Q: The target is a uracil-DNA glycosylase superfamily protein from Deinococcus.

Target sequence: MLQDLVAEGVQVLFVGFNPSPRSVQQGHHYAGRGNQFWRLLAASGLTPRLLRPEEDHLLPRWNLGSTNLVARPTVSAAELSRSELRAGVPHLRRLVARYQVPLVAYTGKGVYLAATGKQQAHWGAQEDSLIGGVTDFVLPSPSGLARLPFAEKLGYYRALAELAQQPG

Starting minibinder: MKPPEEMTPEEKAAELDRLAQETIRRAAAINKRALARIAEVKRRNGGSSKESPEEREIRAERKRLSDELRAEFDRAVAPYE

The predicted pose of the binder on its target:
Amino acid sequence: MLQDLVAEGVQVLFVGFNPSPRSVQQGHHYAGRGNQFWRLLAASGLTPRLLRPEEDHLLPRWNLGSTNLVARPTVSAAELSRSELRAGVPHLRRLVARYQVPLVAYTGKGVYLAATGKQQAHWGAQEDSLIGGVTDFVLPSPSGLARLPFAEKLGYYRALAELAQQPG
Amino acid sequence: MKPPEEMTPEEKAAELDRLAQETIRRAAAINKRALARIAEVKRRNGGSSKESPEEREIRAERKRLSDELRAEFDRAVAPYE
């Protein structure tokens, strides 16, 4: 089981479906082979350098955190029911409350849709809020299996970085 | 409201979620007020990019209120965890 990476001062909390089996085996977030998360963080400026997955504990140093809707690992997120994914929302809400997180970044449109029960969403900052009082931001999946090219994903990670740098 | 030891797991989860939602709403109100106050100070200072002592005081008060709210939340959820 991966431990959530959340600390006081977290500005952006990343929320995924669930960890890959490799991430759980290694004990680190986004450690799946071919996953682009760390490259996207560095290239967007959310972190000052490229971090390896075993450096994930450093994320709070840059006011970043990471959690998932479901704790159990699967090879594919398709193995998770919408009911199981929705059941993760109360835990997310408690993390947001306890750490007073202002911005939740869902690492995939599917993650956001599963959490909210919505049928559609756009990339980027959302007009409404699942949790209320916090900003929801939808990112392309960092999975190397996702079809969107790296450069297009990076555009949204950069938009997130810009939003996260705005005062209060 | 019955005591937590008389609640089902489902009832406890619902109350914990309610407490979380209330805390988030209150935190948002604290931040909104601080931002409005900072915006007023910046307007009086001609839109200067440098943070004034007044702005630092507003941010310090926001932090105190946020820390107090977190402590209140922790106390409120303790019987349910």

A: All structures and outcomes here are model predictions, untested by experiment.

Q: What does Asp17Arg/Lys63Arg do to the starting binder?

A: Predicted binding is much weaker. Binder Asp17, in helix 1, forms a salt bridge with target Arg93, and Lys63, in helix 2, forms one with target Glu8. The mutant cannot be placed reliably. Position 63 keeps its charge, so the likelier problem is Arg17 facing another arginine.

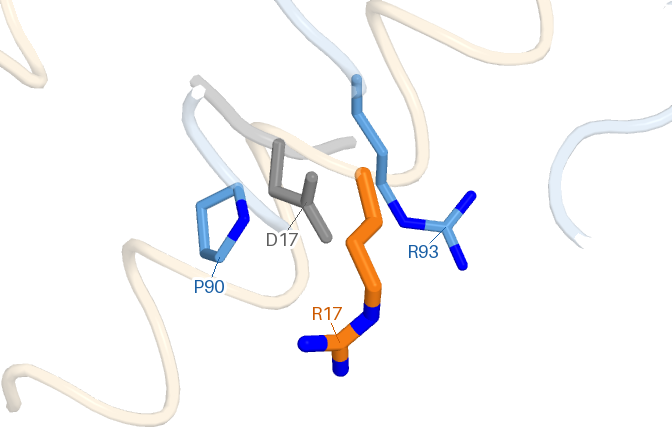
Asp17Arg is shown with the old side chain in gray, the new one in orange, and target Pro90 and Arg93 in blue. Only one of the repeated predictions is pictured each time, with dashes for its possible hydrogen bonds; the text goes by what most predictions agree on, which may be fewer bonds.

Q: How about Ala20Leu/Leu35Lys, both in helix 1?

A: It comes out far behind in the prediction, with no dependable binding mode. Ala20 sits against target Arg93 and Arg94, while Leu35 touches target Gly168. Leucine may be too bulky for the alanine's space, though this pair cannot separate the two changes.

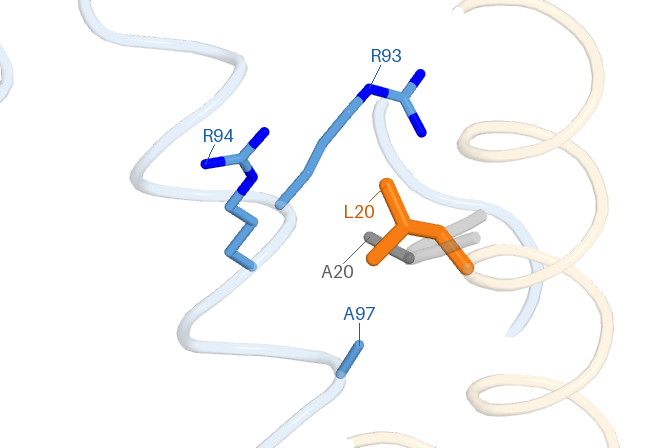
Ala20Leu appears beside target Arg93, Arg94 and Ala97.

Q: And Asp17Glu/Phe73Leu?

A: Computed binding goes down sharply, and the docking becomes uncertain. Glutamate preserves the charge that pairs with target Arg93. Suspicion therefore leans toward position 73 in helix 2, where leucine replaces a ring lying against target Ala97 and Arg98.

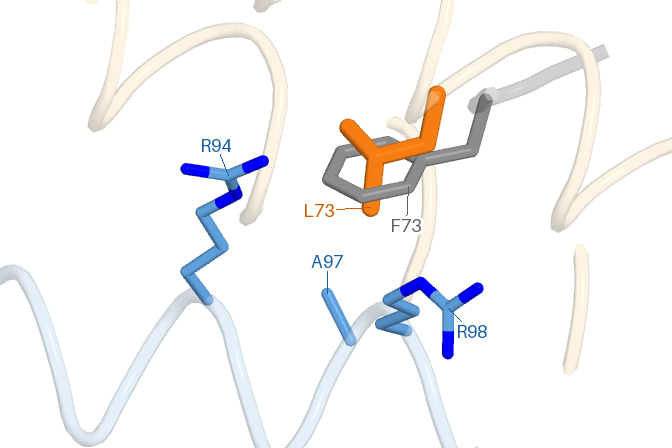
Phe73Leu is drawn with target Arg94, Ala97 and Arg98.

Q: What happens with Leu16Trp/Arg70Lys?

A: The predicted effect is strongly negative, leaving no trustworthy complex. Leu16 in helix 1 rests on target Arg94. Arg70 in helix 2 forms a salt bridge with target Glu8 and hydrogen-bonds to the backbone of target Arg98. Lysine may be unable to do both jobs, or tryptophan may crowd its neighbors.

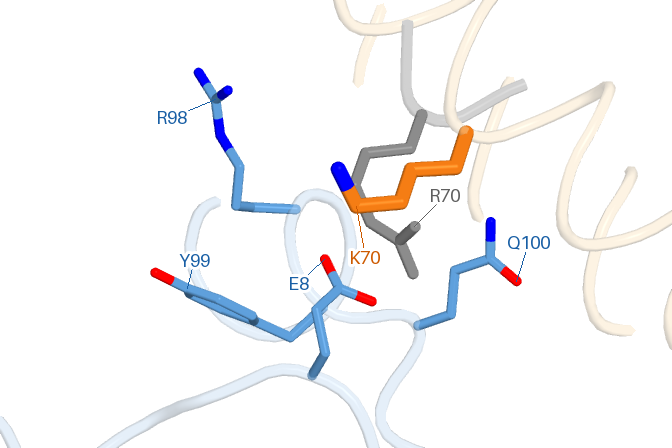
Arg70Lys is shown near target Glu8, Arg98, Tyr99 and Gln100.

Q: How does Ile24Tyr/Glu81Trp fare?

A: It is far inferior by the score, and its placement is unresolved. Ile24 in helix 1 nestles among target Arg93, Val96, Ala97 and Ile131, whereas the terminal Glu81 only grazes target Arg94. Tyrosine plausibly overfills that largely nonpolar patch.

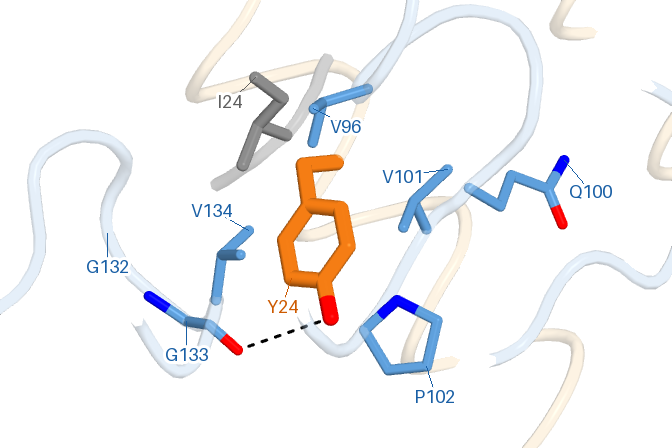
Ile24Tyr is seen with target Val96, Gln100 to Pro102, and Gly132 to Val134.

Q: What about Ile24Lys/Ala27Leu?

A: Predicted binding is far weaker, with no convincing fit. Lysine brings a charge to the patch around target Val96 and Ile131. One helical turn along, leucine adds bulk where Ala27 meets target Gln100. Either could disrupt the interface.

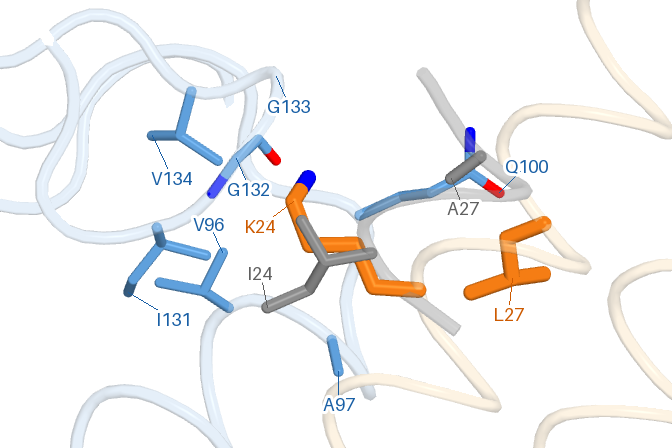
Ile24Lys and Ala27Leu appear with target Val96, Ala97, Gln100 and Ile131 to Val134.

Q: Where does Phe73Met/Glu81Lys land?

A: Far behind the incumbent in the prediction. Met73 still lies against target Ala97 and Arg98, as phenylalanine does, and Lys81 gives up only a glancing touch on target Arg94. These contacts do not explain so large a drop.

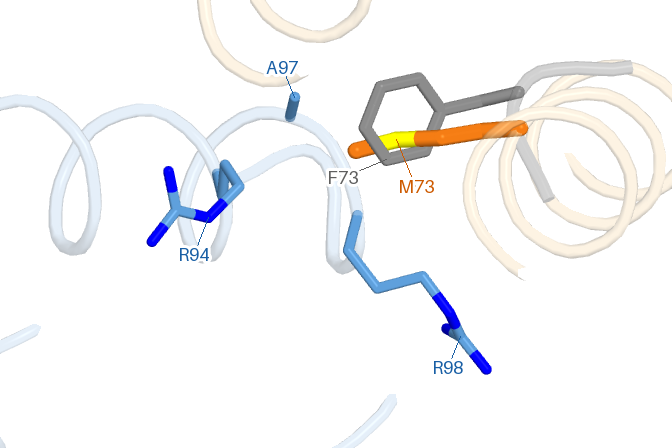
Phe73Met is pictured beside target Arg94, Ala97 and Arg98.

Q: And Leu16Gln/Phe73Asn?

A: Computed binding is essentially unchanged, so the starting design remains the incumbent. Gln16 keeps leucine's contact with target Arg94, while Asn73 loses target Ala97 and merely brushes Arg98. A ring at 73 thus seems dispensable, at least alongside Gln16.

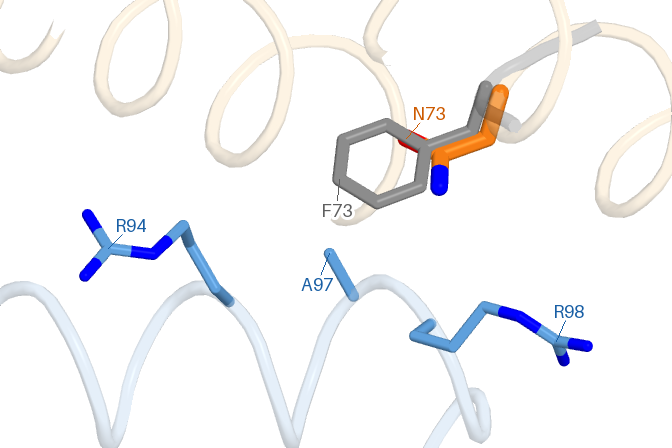
Phe73Asn is shown with target Arg94, Ala97 and Arg98.

Q: What comes of combining Asp17Glu/Leu35Lys?

A: Predicted binding is stronger, and this mutant becomes the incumbent. Glu17 retains the salt bridge to target Arg93 and also reaches target Pro90. Lys35 touches target Gly168, as leucine does. Glutamate's extra length may help, or lysine may better suit the target's chain end. Both changes appear in earlier losing pairs, which points toward their partners there, Phe73Leu and Ala20Leu.

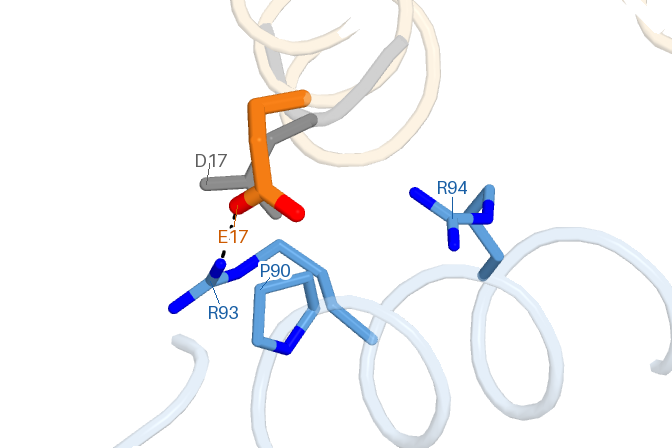
Asp17Glu is drawn near target Pro90, Arg93 and Arg94.

Q: On that background, what does Leu16Arg/Ser66Ala do?

A: Its predicted effect is negative. Leu16 now only skims target Arg94, and arginine puts a like charge beside it. In helix 2, Ala66 keeps the backbone hydrogen bond to target Gln100 but loses the one from serine's hydroxyl. Repulsion and the missing bond could both contribute.

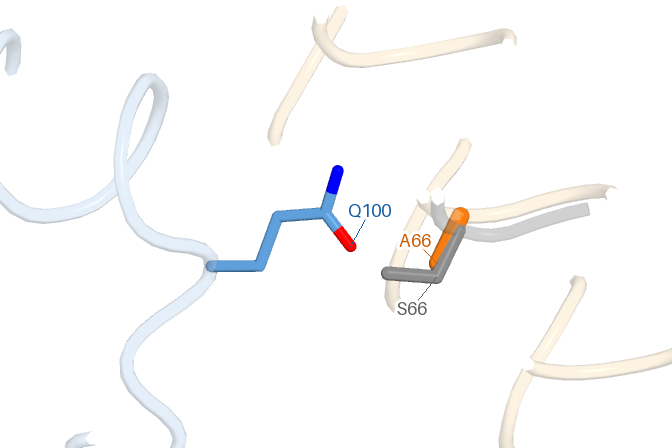
Ser66Ala appears next to target Gln100.

Q: How about Ala20Trp/Ser66Leu?

A: Computed binding goes down steeply, and no reliable arrangement emerges. Tryptophan probably cannot fit where Ala20 meets target Arg93 and Arg94, echoing the leucine mutant at that position. Leu66 also lacks the hydroxyl that bonds to target Gln100.

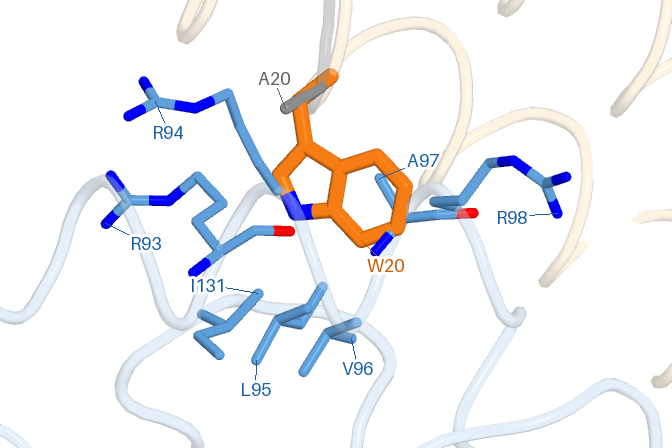
Ala20Trp is overlaid on the earlier design's pose, with target Arg93 to Arg98 and Ile131.

Q: What is the result for Glu55Asp/Phe73Tyr?

A: It comes out ahead in the prediction, and both changes carry forward. Position 55 in helix 2 has no persistent target contact with either acid. Tyr73 covers target Ala97 and Arg98 just as phenylalanine does. Its hydroxyl may suit these polar surroundings, but no new contact accounts for the gain.

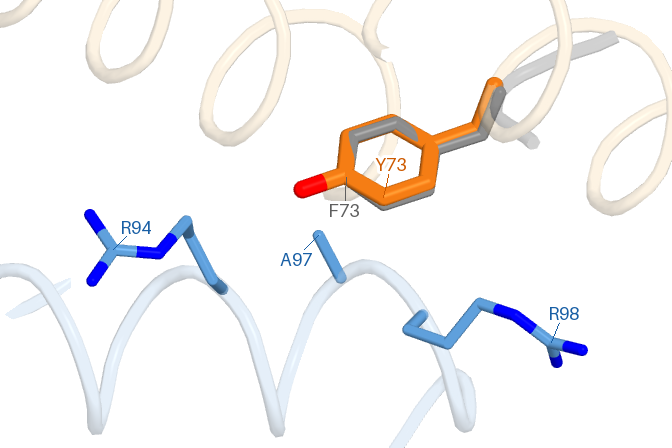
Phe73Tyr is seen against target Arg94, Ala97 and Arg98.

Q: And Ala27Ser/Ser66His?

A: This mutant is inferior by the score. Both positions face target Gln100: Ser27 touches it less than alanine does, and His66 trades the side-chain hydrogen bond for packing while keeping the backbone bond. Binder Arg70 gains a hydrogen bond to that glutamine but loses its bond to the target's Arg98 backbone, and binder Gln21 loses one to the target's Ile131 backbone. The exchange appears unfavorable overall.

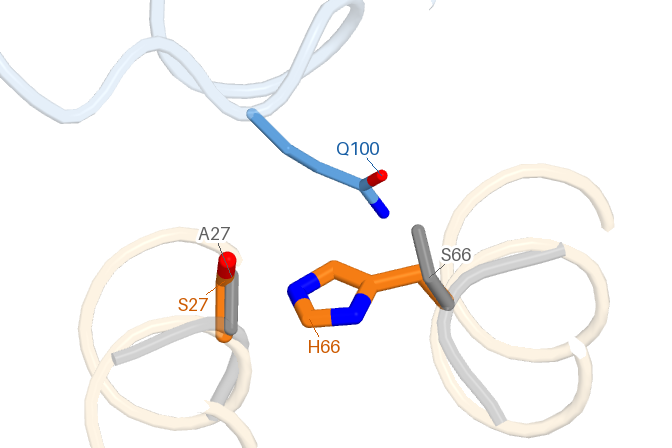
Ser66His and Ala27Ser are shown with target Gln100.

Q: What follows from Glu17Arg/Arg70Phe?

A: Predicted binding is much weaker, with no credible docked structure. The changes remove the charges that pair Glu17 with target Arg93 and Arg70 with target Glu8. Phenylalanine's side chain also cannot hydrogen-bond to the backbone of target Arg98. Each helix probably loses an anchor.

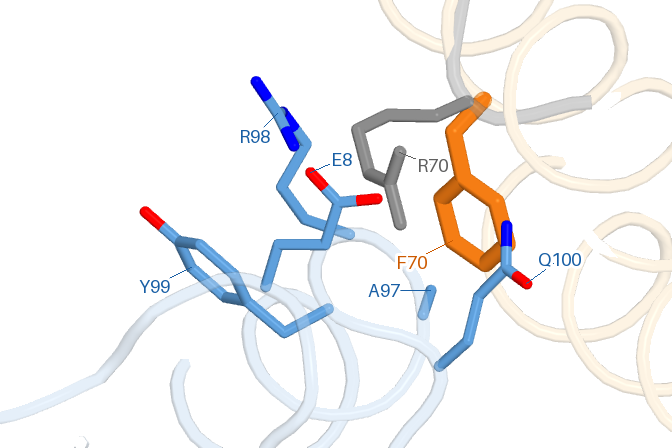
Arg70Phe is laid onto the earlier design's pose, near target Glu8 and Ala97 to Gln100.

Q: How does Lys35Ile/Tyr73Gln compare?

A: It falls far behind in the prediction and cannot be positioned with confidence. In the incumbent, Lys35 lies along target Pro167 and Gly168 and hydrogen-bonds to the proline's backbone, which isoleucine's side chain cannot do. Gln73 removes the ring from target Ala97 and Arg98, but the tolerated asparagine mutant cautions against blaming that alone.

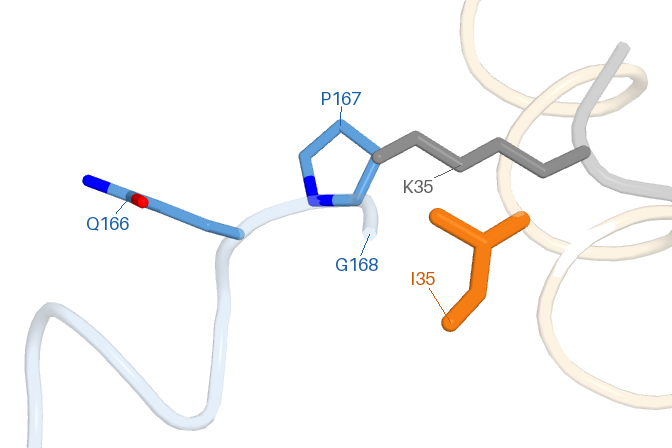
Lys35Ile appears beside target Gln166, Pro167 and Gly168.

Q: What about Ile24Leu/Ser66Thr?

A: The predicted effect is large and negative. Leu24 keeps target Val96, Ala97 and Ile131 but loses Gly133. Thr66 retains the backbone bond to target Gln100, with packing replacing serine's side-chain bond. Binder Glu17, Gln21 and Thr23 also lose contacts with target Pro90, Ile131 and Ala97, respectively, suggesting that small differences in shape unsettle helix 1.

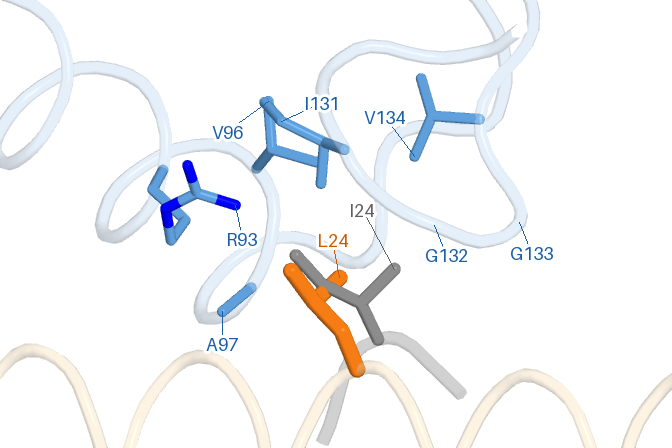
Ile24Leu is drawn among target Arg93, Val96, Ala97 and Ile131 to Val134.

Q: And Glu17Met/Lys35Arg?

A: Computed binding goes down a long way, and the binding mode is uncertain. Methionine cannot replace Glu17's salt bridge to target Arg93, which seems the likelier cost. Arginine keeps the charge at 35, though it may fit differently against target Pro167 and Gly168.

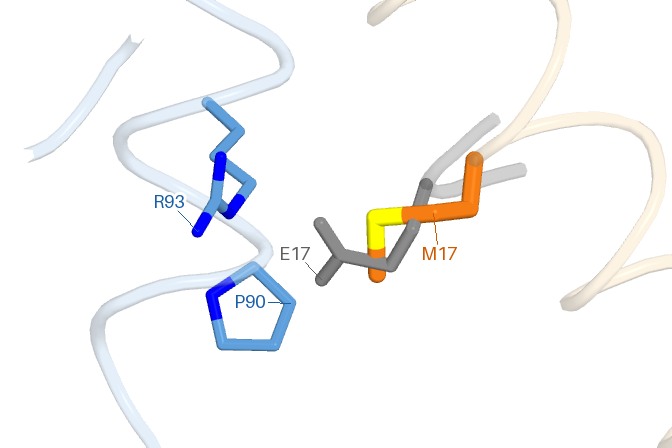
Glu17Met is pictured with target Pro90 and Arg93.

Q: What does Ile24Thr/Asn31Arg do?

A: It is superior by the score and becomes the incumbent. Asn31 in helix 1 has no lasting target contact, whereas Arg31 hydrogen-bonds to the backbones of target Gln100 and Gly133 and rests on Pro102. Of isoleucine's contacts, Thr24 keeps only target Ile131. Binder Glu17 also loses target Pro90, and binder Gln21 its bond to target Ile131. Arginine's reach into the loops plausibly outweighs these losses, though neither change appears alone.

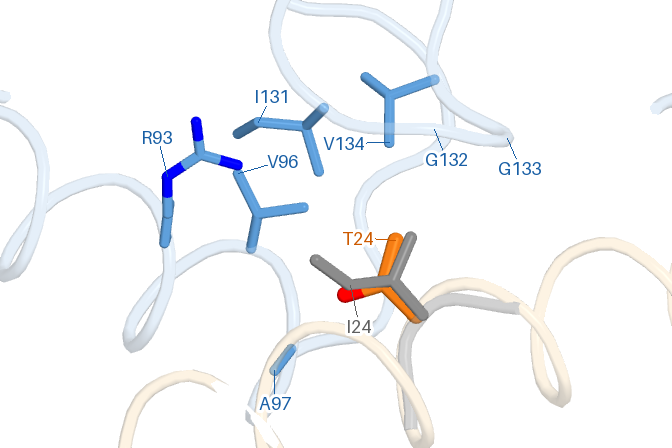
Ile24Thr is shown amid target Arg93, Val96, Ala97 and Ile131 to Val134.

Q: Which design is best overall?

A: The one carrying Asp17Glu/Ile24Thr/Asn31Arg/Leu35Lys/Glu55Asp/Phe73Tyr. Its predicted binding is far stronger than the starting design's, and its interface is modelled with confidence.

Final sequence: MKPPEEMTPEEKAAELERLAQETTRRAAAIRKRAKARIAEVKRRNGGSSKESPEDREIRAERKRLSDELRAEYDRAVAPYE

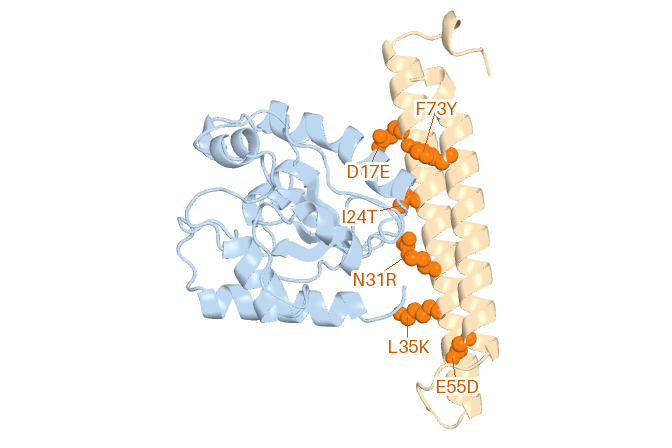
The whole final complex shows the target in pale blue and the binder in pale orange, with side chains that differ from the start as orange spheres.

Q: What does this target want from a binder?

A: The changes come in pairs, so preferences at single positions are inferences. On helix 1, the predictions favor an acid at 17 to pair with target Arg93, and small alanines at 20 and 27, against target Arg93 and Gln100. Position 24, beside target Ile131, suits a beta-branched residue: isoleucine, or threonine together with Arg31. Long hydrogen-bond donors, Arg31 and Lys35, reach the backbone of the target's loops and tail.

On helix 2, they favor Ser66 for bonding to target Gln100 and Arg70 for pairing with target Glu8. Binder Asp74, never varied, pairs with target Arg98. Tyrosine at 73 covers target Ala97 and Arg98 in the best design, although asparagine is tolerated in one pairing.

The predictions argue against removing the acid at 17, adding bulk at 20 or 27, putting tyrosine, lysine or leucine at 24, and replacing Ser66 or Arg70, even with close chemical relatives.